# A minibinder against a Pam3 plug gp18 domain

The target was the cyanophage baseplate Pam3 plug gp18 domain-containing protein from Peptostreptococcaceae.

Target sequence: MNLDELTDTTLEEIEYLKIEKENIPYCFTYDYGKHIFEFEISYNEVNDFFTADLYLLEGINKIPIVIGEKIMLNQMLFKTKAYLNINLPKLIPYDFSENSKRAGFDEIDNIYLVVVKDVAI

Starting minibinder: SNERKINRLRFAVADGRLHIVVTERSADSDDERLLGEREVPLDREGMTPAELARRARRIAFEFAEEVERAQ

The two are predicted to dock like this:
């Protein structure tokens, strides 16, 4: 099926990430804008929440941007660093079933880290 | 600890049908692999554009969840 051939439609494109709780702790790279980032995902067993560390990769350098960001439903990650002159990944943890009350261990499989697209003016 | 694939959900409503495509790509390339696709009835009649978009999005993500579980 080729969605680009539809003429009378609302077309949506959404990128997302999932947390693999069985593989924690883990890291991965993500190309966003003009940069390559590294995410490190961890879990706090005492208080039952997940965290993300964000690094900017520049050659052999791994530059910390955010450490220990708590992953919370409906809260954009890394927004406290929006003042930096760097286009950071914009992710919102979201539960499309609307059943989850928090992003804990039991709920995380139903939660999507949705990539927010910049809106052109 | 190294490569993560990014999922992409594309969907559109046309001719009373919702068309859904789920792909994955490498985080460091634009190469895409089809994970699943589905077409279901979804009529615009009696819905505002916002209601239609919301309902379409819900159905599309339910399908994406099914596709993810099949991996």
């Amino acid at each position: 099926m080729n969605l680009d051939e539809l003429t009378d439609t609302t077309l949506e494109e959404i990128e997302y990430l999932k947390i693999e709780k069985e593989n924690i702790p883990y890291c991965f790279t993500y190309d966003y804008g003009k940069h390559i980032f590294e995410f490190e995902i961890s879990y706090n067993e005492v208080n039952d929440f997940f965290t993300a560390d964000l690094y900017l990769l520049e050659g052999i350098n791994k530059i910390p941007i955010v450490i220990g960001e708590k992953i919370m439903l409906n809260q954009m990650l890394f927004k406290t660093k929006a003042y930096l002159n760097i286009n950071l990944p914009k992710l919102i943890p979201y539960d499309f079933s609307e059943n989850s009350k928090r992003a804990g261990f039991d709920e995380i499989d139903n939660i999507y880290l949705v990539v927010v697209k910049d809106v052109a003016i | 600890s190294n490569e993560r694939k990014i999922n992409r959900l594309r969907f559109a409503v046309a001719d009373g049908r919702l068309h859904i495509v789920v792909t994955e790509r490498s985080a460091d390339s634009d190469d895409e692999r089809l994970l699943g696709e589905r077409e279901v009835p979804l009529d615009r009649e009696g819905m505002t554009p916002a209601e239609l978009a919301r309902r379409a999005r819900r159905i599309a993500f339910e399908f994406a969840e099914e596709v993810e579980r099949a991996q």

All structures and binding effects described here came from computation rather than measurement.

## The paired strands and neighboring helix

Step 1, Leu9Tyr/Phe61Gln, was predicted to diminish binding greatly. Binder Leu9 had made a backbone hydrogen bond with target Ile14, while helix residue Phe61 lay against target Ile14, Tyr16, Phe96 and Tyr112. The variant had no reliable placement. Crowding by tyrosine or the loss of a nonpolar ring could each have been responsible.

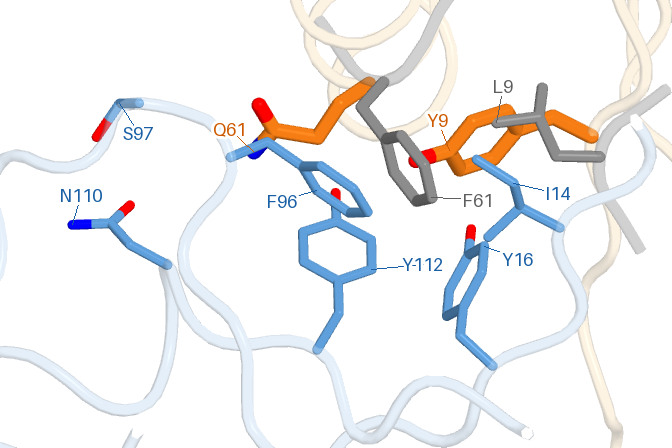
Leu9Tyr/Phe61Gln near target Ile14, Tyr16, Phe96 and Tyr112, with old side chains gray, new ones orange and target residues blue. Only one of the repeated predictions is pictured each time, with dashes for its possible hydrogen bonds; only those that persist from model to model count as bonds in the text.

In step 2, Ser1Ile/Arg10Ala/Ala12Leu underperformed the starting design in silico. Binder Ser1 had only grazed target Cys27, but Arg10 had formed a salt bridge with target Asp4, and Ala12 had rested on target Leu11. No convincing complex emerged, perhaps through lost charge pairing or added bulk.

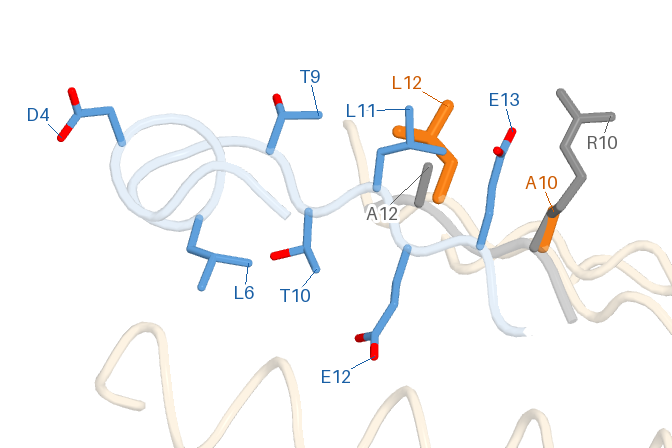
Arg10Ala and Ala12Leu near target Asp4, Leu11 and Glu13.

Ala12Ser/Glu65Asp, in step 3, left predicted binding about unchanged and was set aside. Serine, nearly as small as alanine, still touched target Leu11. Binder Asp65 kept a hydrogen bond to target Tyr112 through its backbone and also met target Phe96.

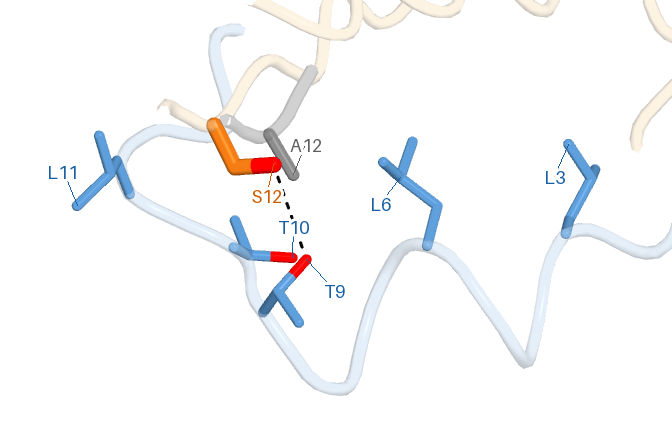
Ala12Ser beside target Thr9, Thr10 and Leu11.

Step 4, Glu68Gln, was computed to be favorable and gave the current lead. Glutamine preserved the hydrogen bond and packing with target Tyr16 and also reached target Tyr112. Elsewhere, binder Phe61 gained contact with target Tyr94, while binder Asn7 lost a hydrogen bond to Tyr16. A neutral amide probably suited this aromatic patch on an acidic target better than a carboxylate did.

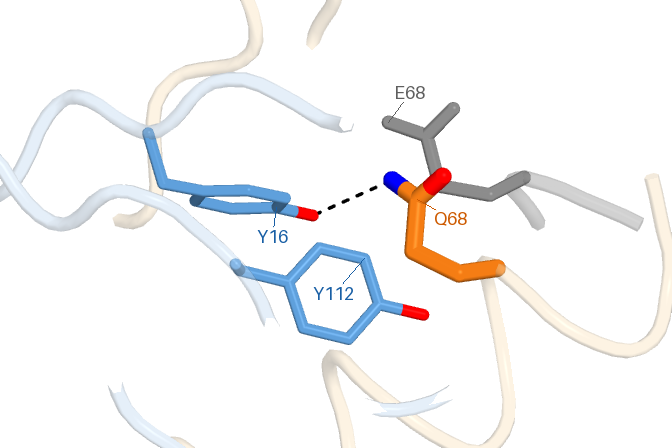
Glu68Gln beside target Tyr16 and Tyr112.

Lys5Leu/Phe11Trp was predicted to boost binding in step 5 and was carried forward. Binder position 5 still only brushed target Leu17, and Trp11 kept phenylalanine's backbone hydrogen bond and packing with target Glu12. Binder Arg58 gained a salt bridge to target Glu98 as Arg57 lost one to Glu12. The substituted residues' contacts did not explain the gain.

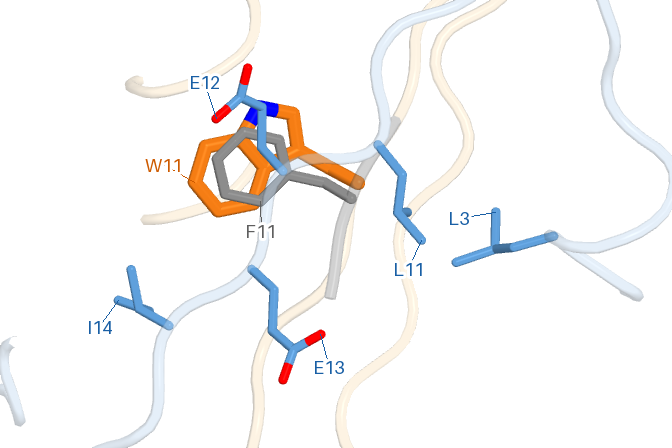
Phe11Trp near target Leu11, Glu12 and Ile14.

Step 6, Leu9Phe/Phe61Asp, heavily underperformed the current lead in silico. Both original residues had packed against target Ile14, and Phe61 also against target Tyr94 and Phe96. The variant could not be placed with confidence. A charge among these nonpolar groups was plausibly costly, as was extra bulk at binder position 9.

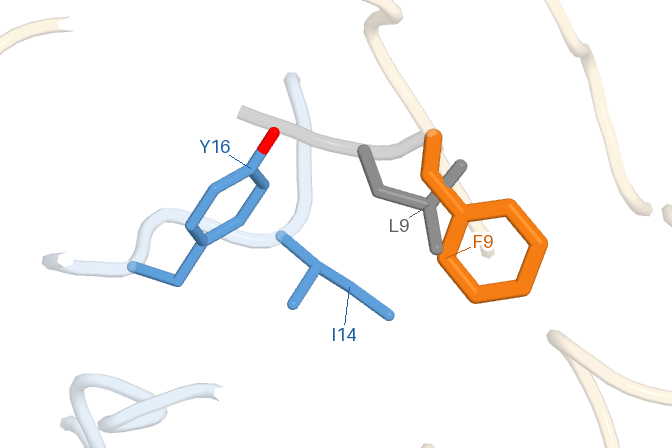
Leu9Phe beside target Ile14 and Tyr16.

For step 7, Leu5Val/Arg38Glu was computed to be roughly neutral and was not kept. Valine, like leucine, scarcely reached target Leu17, and binder position 38 made no lasting target contact with either charge.

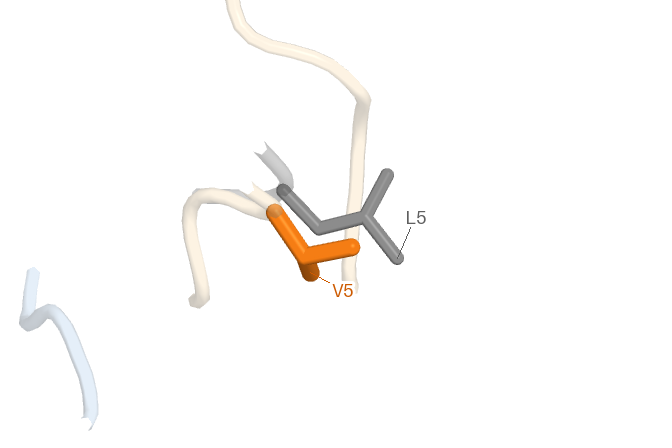
Leu5Val, with no target residue close enough to be drawn.

## Along the strand edge

Step 8, Arg8Ile/Ala14Tyr/Glu37Gly, was predicted to diminish binding sharply. Binder Arg8 had formed a salt bridge with target Glu13, Ala14 had touched target Thr9, and Glu37 had hydrogen-bonded to the backbone of target Met1. No dependable binding mode remained. Lost charge, a bulky ring and a strand-loosening glycine were all possible causes.

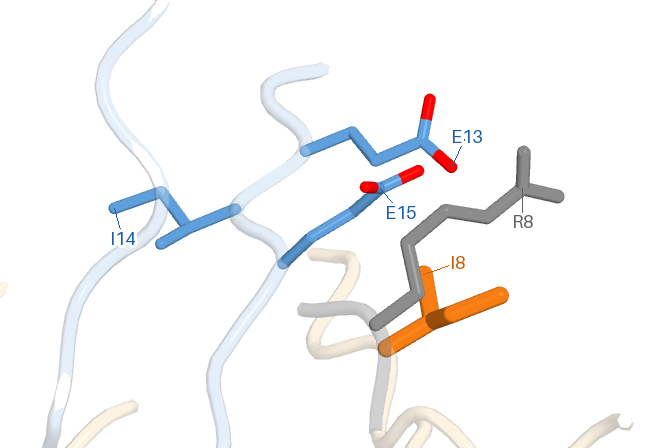
Arg8Ile beside target Glu13, Ile14 and Glu15.

In step 9, Leu9Thr/Ala12Lys/Phe61Tyr was computed to be strongly unfavorable. Polar groups entered the binder positions that had covered target Ile14, and a long, charged chain replaced the methyl against target Leu11. The complex became uncertain. Since threonine is smaller than leucine, crowding at position 9 could not explain every setback involving that site.

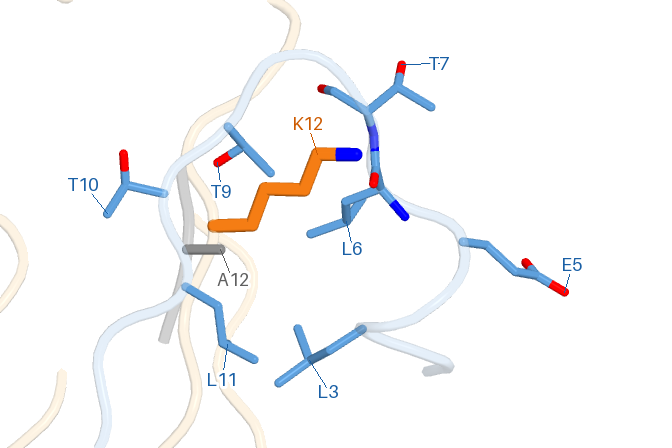
Ala12Lys, laid onto the earlier design's pose, near target Leu6, Thr9 and Leu11.

Ala12Tyr/Gln68Ile underperformed by a wide margin in silico in step 10. Binder Tyr12 still met target Leu11, but the binder shifted and its His19 left target Met1 and Leu3. Binder Ile68 touched target Tyr16 but could not hydrogen-bond to it, and no longer reached target Tyr112. Both crowding and the missing amide may have mattered.

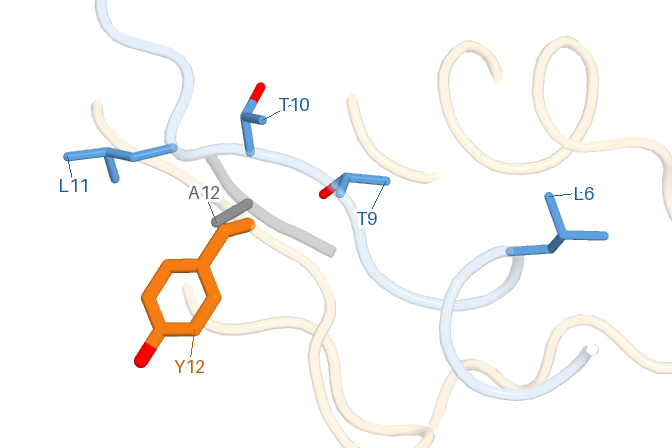
Ala12Tyr near target Leu6, Thr9, Thr10 and Leu11.

Step 11, Ile6Val/Asn7Tyr, was predicted to boost binding and produced the next lead. Binder Val6 retained isoleucine's contacts with target Glu15, Leu17 and Tyr30, and Tyr7 retained the backbone hydrogen bond and packing with target Tyr16. With the partners unchanged, the cause was unclear, although valine and tyrosine both favor strands and may have steadied this edge.

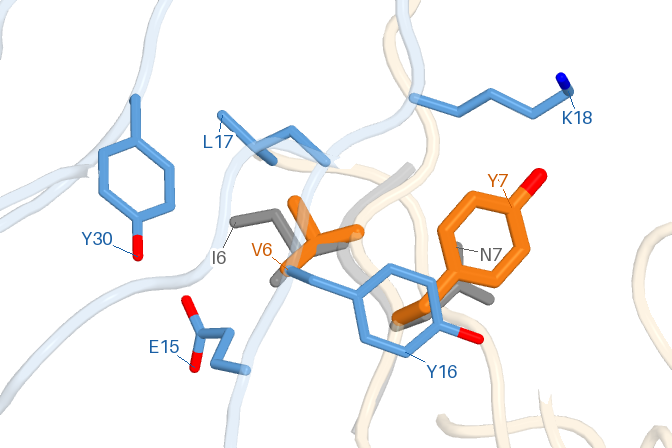
Ile6Val/Asn7Tyr near target Glu15, Tyr16, Leu17 and Tyr30.

In step 12, Arg8Ile/Arg57Tyr performed about as well as the current lead in silico and was not adopted. Binder Ile8 lay against target Glu13 without arginine's salt bridge, and position 57 had no persistent target contact before or after. That bridge thus seemed dispensable, pointing to Ala14Tyr or Glu37Gly as the likelier trouble in step 8.

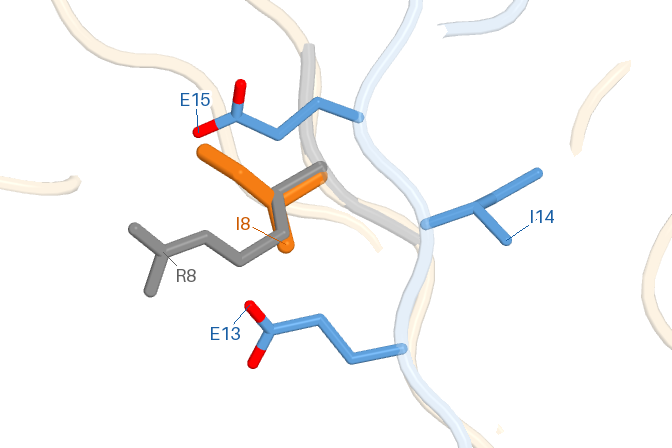
Arg8Ile next to target Glu13, Ile14 and Glu15.

Step 13, Arg8Tyr/Ser29Gly, was computed to be favorable, and both substitutions were kept. Binder Tyr8 gave up the salt bridge but spanned target Glu13 and Glu15, possibly covering their aliphatic stems with its ring. Binder position 29 stayed out of steady contact. Elsewhere, binder Tyr7 reached target Lys18 and Arg58 hydrogen-bonded to the backbone of target Phe96, while Arg10 lost its bridge to target Asp4.

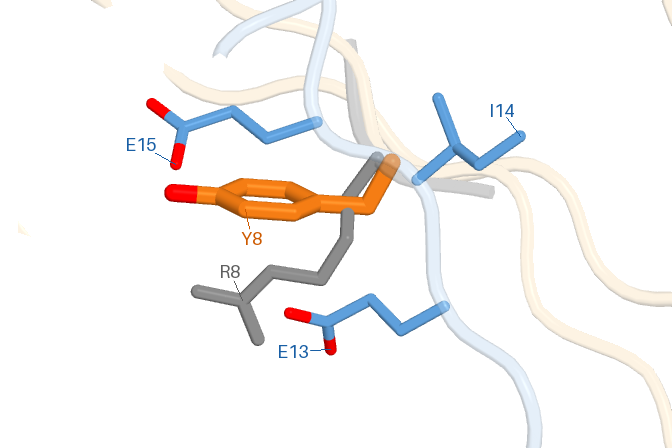
Arg8Tyr beside target Glu13, Ile14 and Glu15.

## The strand ends and adjoining loops

Leu9Phe/Ala12Leu/Ala27Ile, in step 14, was predicted to diminish binding severely. Binder Leu9 had paired with the backbone of target Ile14, Ala12 had lightly touched target Leu11 and its neighbors, and Ala27 had skimmed target Thr29 and Asp31. Enlarging all three may have obstructed the close approach of the strands, for no credible complex was obtained.

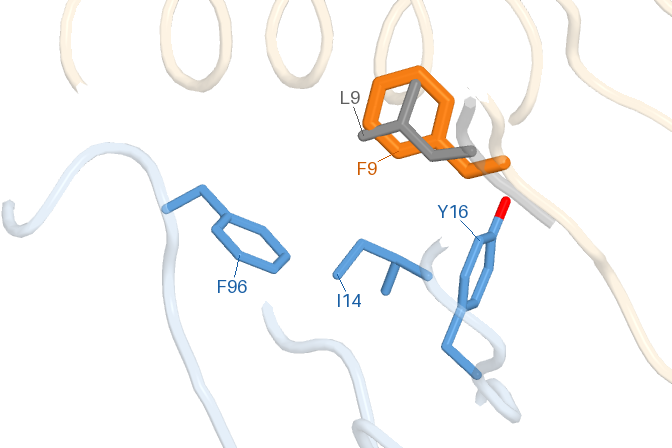
Leu9Phe near target Ile14, Tyr16 and Phe96.

Step 15, Trp11Arg/His19Leu, was computed to be highly unfavorable. Binder Arg11 kept the backbone bond to target Glu12 and added a salt bridge there, but lost tryptophan's packing on target Ile14. Binder Leu19 met target Leu3 and Leu6 instead of Met1, and the binder's helix lost contacts with target Phe96. An exposed ion pair was probably a poor substitute for aromatic cover, though His19Leu may have contributed.

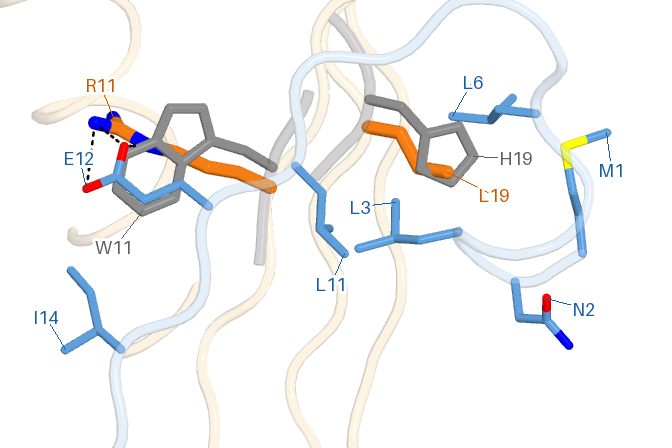
Trp11Arg/His19Leu near target Met1, Leu3, Leu6, Glu12 and Ile14.

In step 16, Arg4Gln/Ala27Ser/Glu65Ile outperformed the current lead in silico and replaced it. Binder Gln4 relinquished arginine's salt bridge to target Glu20 and settled against target Leu17, Phe28 and Tyr30. The backbones of binder Asn2 and Gln4 now paired with target Thr29, and binder Ser27 hydrogen-bonded to the backbone of target Asp31. Binder Ile65 packed against target Phe96, Ser97 and Asn110, giving up a hydrogen bond but removing a negative charge near target Asp95. New backbone pairing and reduced repulsion could both have helped.

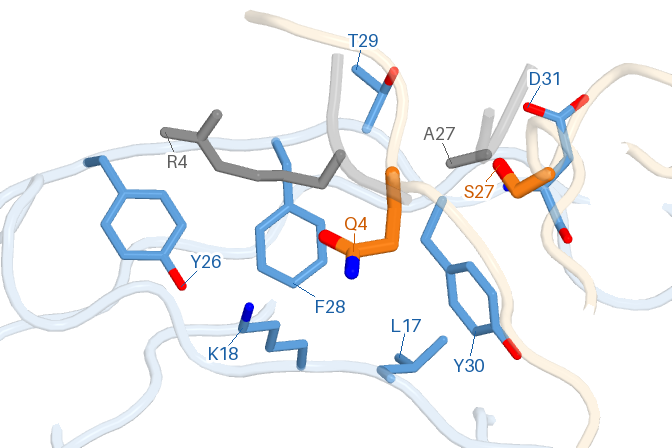
Arg4Gln and Ala27Ser near target Leu17, Glu20, Phe28, Thr29, Tyr30 and Asp31.

## What the target wants from a binder

The best design combined the substitutions from steps 4, 5, 11, 13 and 16. It far outperformed the start in silico, with a confidently modelled interface.

Final minibinder: SNEQLVYYLRWAVADGRLHIVVTERSSDGDDERLLGEREVPLDREGMTPAELARRARRIAFEFAIEVQRAQ

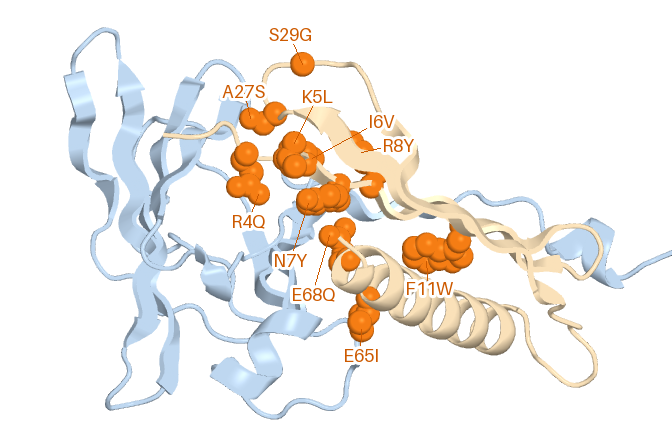
The whole final complex, with the target pale blue, the binder pale orange and side chains that differ from the start as orange spheres.

The predictions favored a binder strand whose positions 7, 9 and 11 paired with the backbones of target Tyr16, Ile14 and Glu12. They favored aromatic rings at binder positions 7, 8 and 11, a compact nonpolar residue at 6, leucine at 9 and a small residue at 12. In the helix, they favored Phe61 over target Ile14, Tyr94 and Phe96, nonpolar Ile65 beside Phe96, and a neutral hydrogen-bonding Gln68 at Tyr16. Binder Gln4 and Ser27 extended the interface to target residues 28–31, while Arg10, Arg25, Arg57 and Arg58 paired with target glutamates.

The predictions argued against replacing binder Leu9 or Phe61, adding bulk at 12 or 14, putting an acid at 68, or trading the ring at 11 for a salt bridge. Only Glu68Gln was tested alone, so the other preferences remained inferences from grouped substitutions.